# Tuning a minibinder against a bacterial 7-methyl-GTP pyrophosphatase

The target, 7-methyl-GTP pyrophosphatase: MQHDASSLPRLILASSSRYRRELLERLRAPFDVVTPEVDETPLPGETPSATALRLAAAKARAAAERVRAPHGALVIGSDQVATFDGLQIGKPGTHERALAQLQAMRGRDVEFHSALCLYDSRCGQTQIEDVVTRVRFRTLTDVELDAYLRAETPYDVAGSAKSEGLGIALLDAIDSDDPTALVGLPLIALTRMLRAAGYPLFDAPASAADGANGQ

The starting binder: MKTYPTLAEAIADLDFPDDTEFDVYIQVPPNRYFLVEMTWAEVKELPGDEYAVQLNEGNIMFLRRRER

Structure prediction before any mutation:
């Protein structure tokens, strides 16, 4: 517990995703989770990047409306849209649809748009970035794809593979400037945004690291 | 979806009531944006030659820096 923590804006994750929560924990800053309720349906004619950007912002804004923060809040929204052959790929939801997704993508490239939003309630500023990851899938047999799906049951993941788990075995390459983006939260972009908002990522105020650790 | 090489050309072609609200994504190159809620009146006050414009459905506008 630090006195500087009480004067800092609250850090809020606008997501119920355990993947995003676990990634954010790596920054070692205290944060709260507020689950946003946002209609995630793409708008007519909306590109995958535009969908991801809009939903990331909508989630951050929806969560911000539910938070009371006398020193302000920095609210993190995120959304990920997978694309294949120019089309958005949804979460499969079932084994059969997941197998069909993997069969269609094997041997091919898939682009993931990981949009990140930081809303600063102190000034109303909203920073947004689309972090693109290109993923190449291995040419695996139907038997191998079926076995993978039964082992990991990745039915809540667009693209039907969890790169942070066994799903890495389905991949030939991941091309990204930020390896955390594909998992669900682009930490390189997030730390850039937090620094721009004046959030102290590395140092507690000059006295806080020594004082906070006086337990 | 409508696109314009400049905001000035978009303003000349588009006819919205001044109080029409937009979600405006203002680019900081290469891949970052600031999202600002703006009325049409406020959009018309932005630099007319600095941005290329993409207008999507739902009053969503992207302002991307022109190269140079």
């Amino acid at each position: 517990m630090q006195h500087d923590a009480s004067s800092l804006p609250r850090l809020i994750l606008a997501s119920s995703s355990r993947y995003r929560r676990e990634l954010l924990e790596r920054l070692r800053a205290p944060f709260d989770v507020v689950t946003p309720e946002v209609d995630e349906t793409p708008l007519p004619g909306e590109t995958p990047s535009a969908t991801a950007l809009r939903l990331a912002a909508a989630k951050a804004r929806a969560a911000a409306e539910r938070v009371r923060a006398p020193h302000g809040a920095l609210v993190i929204g995120s959304d990920q849209v997978a694309t294949f052959d120019g089309l958005q790929i949804g979460k499969p939801g079932t084994h059969e649809r997941a197998l069909a997704q993997l069969q269609a993508m094997r041997g091919r490239d898939v682009e993931f748009h990981s949009a990140l939003c930081l809303y600063d309630s102190r000034c109303g500023q909203t920073q947004i970035e689309d972090v693109v990851t290109r993923v190449r899938f291995r040419t695996l047999t139907d038997v191998e794809l079926d076995a993978y799906l039964r082992a990991e049951t990745p039915y809540d993941v667009a693209g039907s593979a969890k790169s942070e788990g066994l799903g890495i075995a389905l991949l030939d390459a991941i091309d990204s400037d930020d390896p955390t983006a594909l998992v669900g939260l682009p930490l390189i972009a997030l730390t850039r945004m937090l620094r721009a908002a004046g959030y102290p990522l590395f140092d507690a105020p000059a006295s806080a690291a020594d004082g906070a650790n006086g337990q | 979806m409508k696109t314009y090489p400049t905001l000035a050309e978009a303003i000349a072609d588009l006819d919205f009531p001044d109080d029409t609200e937009f979600d405006v994504y203002i680019q900081v190159p290469p891949n970052r944006y600031f999202l600002v809620e703006m009325t049409w009146a406020e959009v018309k006050e932005l630099p007319g030659d600095e941005y290329a414009v993409q207008l999507n459905e739902g009053n969503i506008m992207f302002l991307r820096r022109r190269e140079r």

Every structure and binding outcome below was predicted by computation, and none was measured.

## The binder's sheet and the target's strand

The first mutant carried Y25F, R32I and Y33F. The binder's Tyr25 had rested on target Ile128, Arg32 on target Glu129, and Tyr33 on target Leu53 and Ile128. After these mutations, the binder was predicted to hold on far more loosely than the starting design, which remained the current lead. No reliable binding arrangement emerged to show which change was responsible.

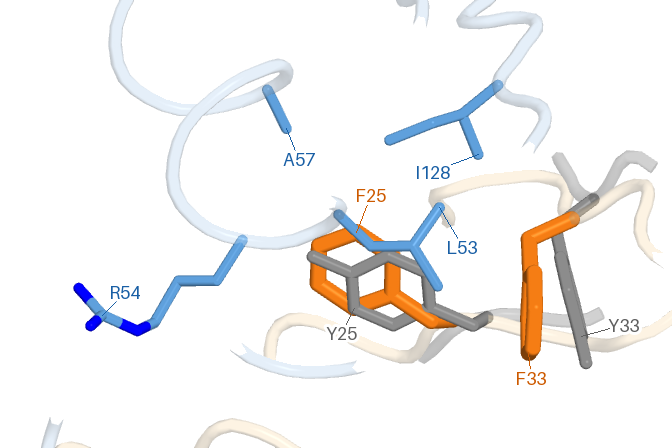
Y33F and Y25F, with old side chains in gray, new ones in orange, and target Leu53, Arg54, Ala57 and Ile128 in blue. Each close-up shows one of several predicted models, with close polar atoms joined by dashes; some don't hold up in repeat predictions, and the text doesn't count them.

Next came L35F and F62I. Binder Leu35 had contacted target Arg61 and Thr126, while Phe62 covered Ala50 and Leu53 on a target helix. The predicted consequence was greatly weakened binding. The mutant could not be placed with confidence, but crowding at position 35 and lost aromatic surface at 62 were both plausible causes.

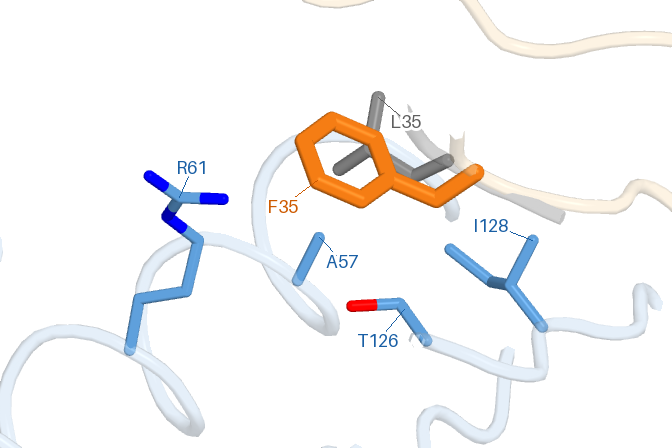
L35F beside target Ala57, Arg61, Thr126 and Ile128.

N31Y and N56Y replaced two binder asparagines: Asn31 had grazed target Ile128 through Asp130, and Asn56 had just reached target Ala50. This mutant was expected to be a far looser binder than the current lead. No dependable complex was available to explain why.

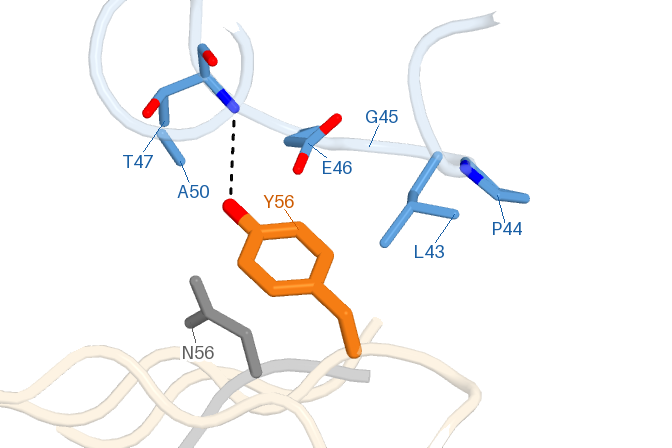
N56Y beside the target loop from Leu43 to Thr47, and Ala50.

Y25R and R32P altered the binder residues lying against target Ile128 and Glu129, respectively. In predicted binding, the pair made the design far inferior to the current lead. Its placement was uncertain, though a charge beside isoleucine is unfavorable, and proline, lacking a backbone NH, may have disturbed the binder's strand.

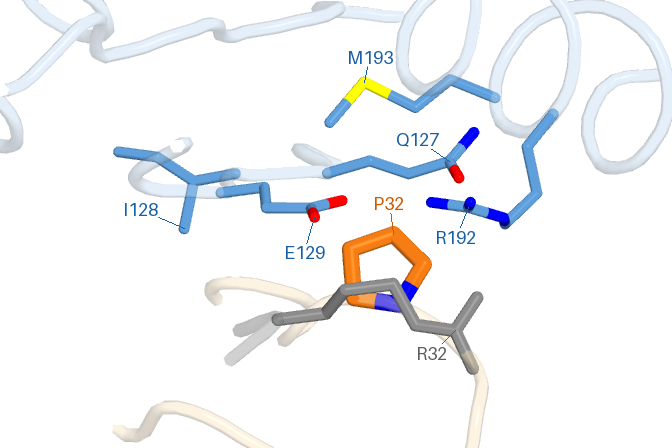
R32P with target Gln127, Ile128, Glu129, Arg192 and Met193.

## The target's helix and the loop before it

Y25F was then paired with N56Y. Binder Tyr25 had leaned on target Ile128, and Asn56 had skimmed target Ala50. After these mutations, the modelled binder held on far more tightly, and it became the current lead. Phe25 now met target Leu53, Arg54 and Ala57 as well as Ile128, while Tyr56 lay against target Leu43, Glu46 and Ala50. Losing the hydroxyl probably let the ring at 25 settle between helix and strand, and the larger residue at 56 could reach the loop. Neither mutation was tested alone.

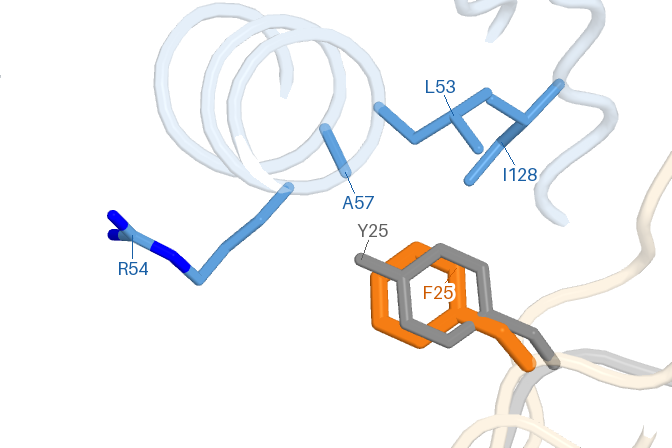
Y25F among target Leu53, Arg54, Ala57 and Ile128.

The next mutant combined Q54E with the reversal Y56N. Binder Gln54 had brushed target Thr47, and Tyr56 had covered target Leu43, Glu46 and Ala50. The computed consequence was roughly preserved binding, and the lead stayed unchanged. Asn56 kept only target Glu46, and binder Leu35 lost its backbone hydrogen bond to target Thr126. However, Glu54 hydrogen-bonded to the side chain and backbone of target Thr47, and binder Arg64 to target Ser49. These gains may have offset the losses, or Tyr56 may have mattered less than Phe25.

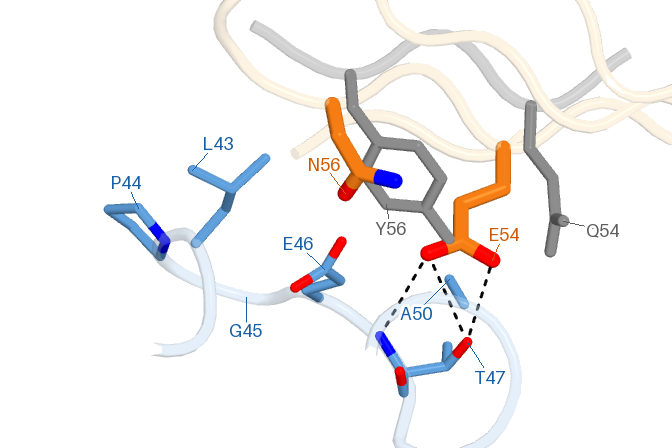
Y56N and Q54E beside target Leu43 through Thr47, and Ala50.

## Across strand, loop and helix

R32I, Y33F and F34L changed consecutive binder residues. Arg32 had contacted target Glu129, Tyr33 had touched target Leu53 and paired with the backbone of Ile128, and Phe34 had skimmed target Gln125 through Gln127. The mutant was predicted to bind more loosely than the current lead. Ile32 and Phe33 kept those contacts, but Leu34 only grazed target Thr126, and binder Leu35 lost its backbone hydrogen bond there. Frayed pairing between the two proteins' strands was a possible cause.

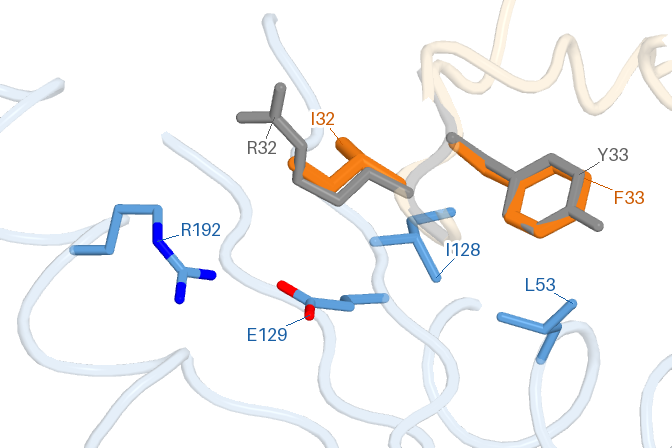
Y33F and R32I with target Leu53, Ile128, Glu129 and Arg192.

Y56F and I60V trimmed binder Tyr56, which had lain against target Leu43, Glu46 and Ala50, and Ile60, which had met target Arg54. For binding, this mutant was predicted to be inferior to the current lead. The contacts did not explain the decline: both residues kept their partners, with Phe56 adding target Gly45 and Val60 adding target Leu43.

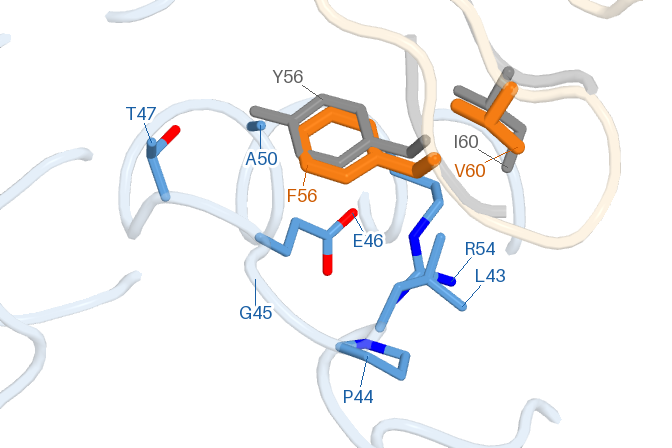
Y56F and I60V near target Leu43 through Thr47, Ala50 and Arg54.

F25V and E37Q followed. Binder Phe25 had spanned the target helix and Ile128, and Glu37 had formed a salt bridge with target Arg61. After both changes, the binder was expected to hold on far more loosely than the current lead. No trustworthy arrangement was found. Valine has much less reach than phenylalanine, and neutral glutamine cannot form a salt bridge, so either could have contributed.

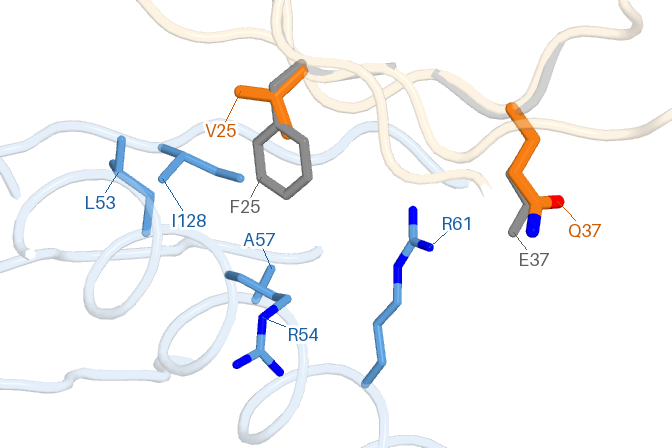
F25V and E37Q, laid onto the earlier design's pose, with target Leu53, Arg54, Ala57, Arg61 and Ile128.

Another mutant carried P29A, Y33F and A52G. Of these binder residues, only Tyr33 had steady target contacts, with Leu53 and the backbone of Ile128. The predicted consequence was strengthened binding, and all three mutations entered the current lead. Phe33 kept the same partners, and Ala29 and Gly52 still made no lasting contact. Binder Arg32, however, gained a salt bridge with target Glu129 and contact with target Arg192. A small structural adjustment may have positioned it better, though no single mutation could be credited.

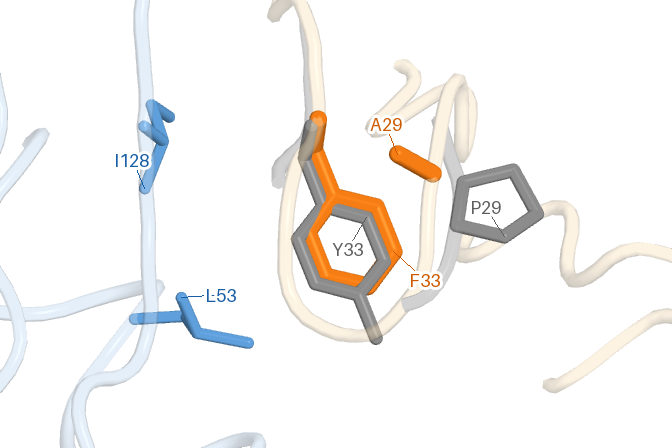
Y33F and P29A with target Leu53 and Ile128.

F33R and Y56M replaced two binder rings: Phe33 had rested on target Leu53, and Tyr56 on target Gly45, Glu46 and Ala50. The result was predicted to be a far looser binder than the current lead. The complex was too uncertain to interpret, but a charge beside nonpolar Leu53 could have been costly, as could exchanging a flat ring for a flexible chain.

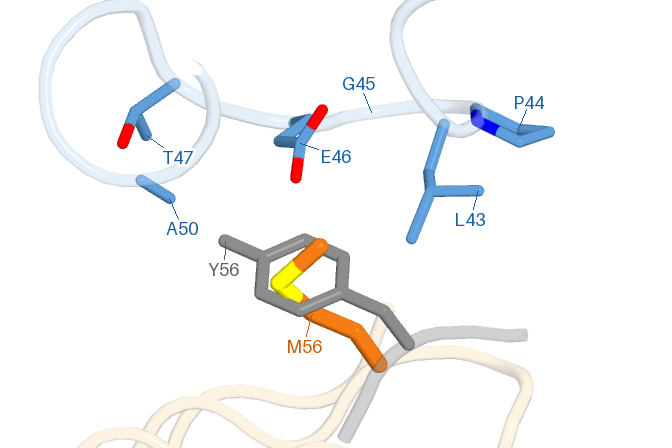
Y56M beside target Leu43 through Thr47, and Ala50.

## The rim of the interface

Q27E and Q54E put negative charges in place of two binder glutamines, neither of which steadily touched the target in the current lead. In modelled binding, this mutant was superior, and it became the lead. Glu27 still had no steady partner, and Glu54 only brushed target Thr47 and Ala50, without the hydrogen bonds seen earlier. Longer-range electrostatics may have helped, but the contacts offered little explanation.

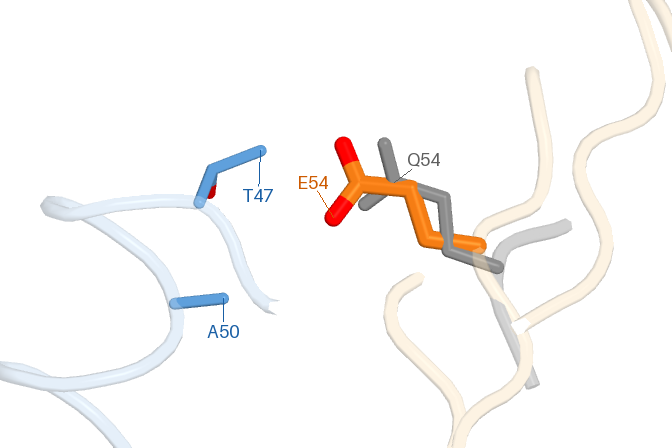
Q54E near target Thr47 and Ala50.

## Around the target's Leu53 and Ile128

R32W and F33I came next. Binder Arg32 had formed the salt bridge with target Glu129, and Phe33 had covered target Leu53. After these mutations, the binder was predicted to hold on more loosely than the current lead. Ile33 still reached Leu53 and also lay against target Ile128, but Trp32 only grazed target Gln127 and Ile128. Binder Asn31 shifted from target Asp130 to Glu129, losing its backbone hydrogen bond, and binder Leu35 lost contact with Ile128. The missing polar interactions plausibly contributed.

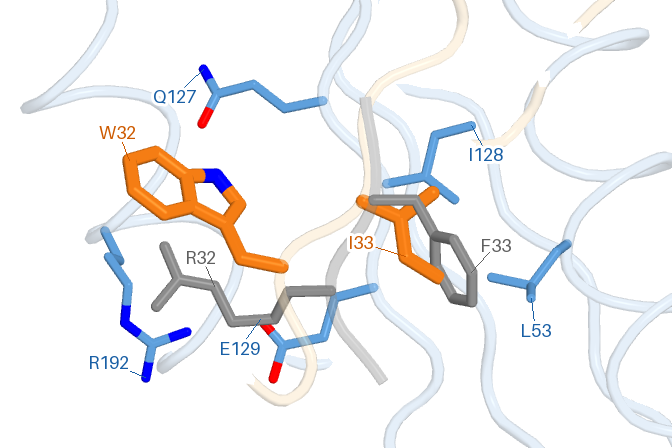
F33I and R32W with target Leu53, Gln127, Ile128, Glu129 and Arg192.

F33V and Y56H shrank binder Phe33, which had touched target Leu53, and Tyr56, which had covered target Gly45, Glu46 and Ala50. The computed consequence was much weaker binding than the current lead's. Val33 met target Ile128 but missed Leu53, and His56 retained only Glu46. Binder Phe25 also lost target Leu53, and binder Leu35 lost target Ile128, suggesting that the smaller side chains loosened their neighbors' packing too.

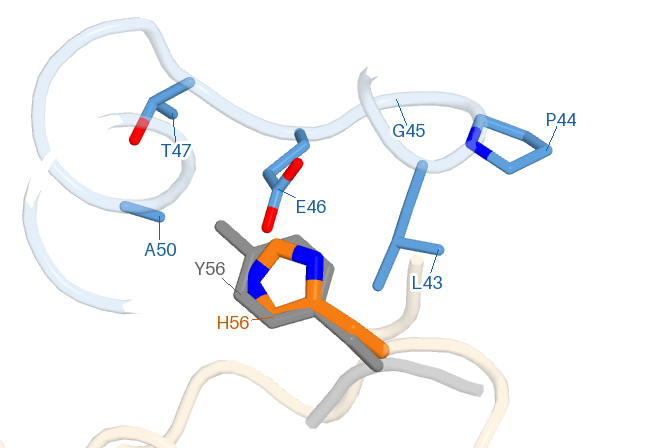
Y56H beside target Leu43 through Thr47, and Ala50.

F25E, N31K and F62I were tried together. Binder Phe25 had contacted target Leu53, Arg54, Ala57 and Ile128, Asn31 had paired with target Asp130, and Phe62 had covered target Ala50 and Leu53. In expected binding, the mutant was far inferior to the current lead. Lys31 preserved the backbone hydrogen bond, but Glu25 kept only Ile128, Ile62 kept only Ala50, and binder Leu35 lost Ile128. Uncovering the helix and placing a charge beside its nonpolar surface were the likely causes.

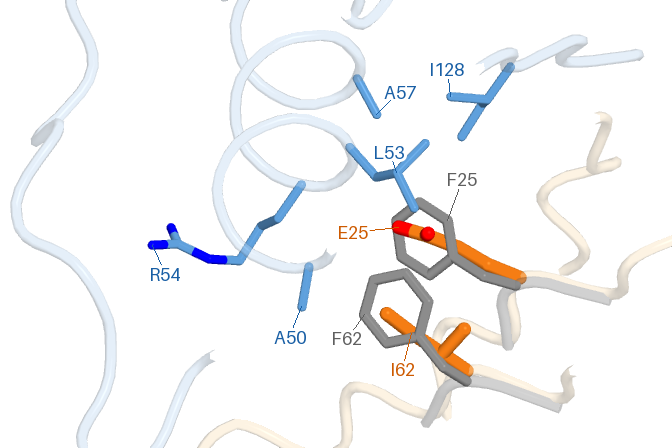
F25E and F62I with target Ala50, Leu53, Arg54, Ala57 and Ile128.

## The whole interface

The best design carried Y25F, Q27E, P29A, Y33F, A52G, Q54E and N56Y. It had a confidently modelled interface and was predicted to bind far better than the starting binder.

Its sequence: MKTYPTLAEAIADLDFPDDTEFDVFIEVAPNRFFLVEMTWAEVKELPGDEYGVELYEGNIMFLRRRER

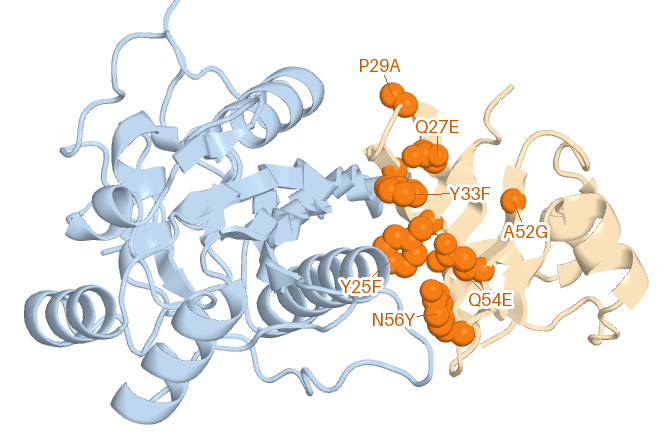
The final complex, with the target in pale blue, the binder in pale orange, and side chains differing from the start as orange spheres.

The predictions favored aromatic cover over the patch around target Leu53 and Ile128, supplied by phenylalanines at binder positions 25, 33 and 62 alongside Leu35. They also favored strand pairing, with the backbones of binder residues 31, 33 and 35 hydrogen-bonded to target Asp130, Ile128 and Thr126, respectively. Complementary charges flanked that pairing: binder Arg32 with target Glu129, and binder Glu37 with target Arg61.

At the target loop, the best design used Tyr56, although asparagine was tolerated when accompanied by Glu54. Binder Glu27, Ala29, Gly52 and Glu54 arrived with predicted gains despite little direct contact, so their individual value remained uncertain.

The predictions argued against small or charged residues at binder positions 25 and 33, shrinking Phe62, and giving up Arg32 or Glu37. Because every mutant combined changes, these preferences depended on context: Y25F, Y33F and N56Y each appeared in a mutant predicted to bind far worse before joining the lead with different partners.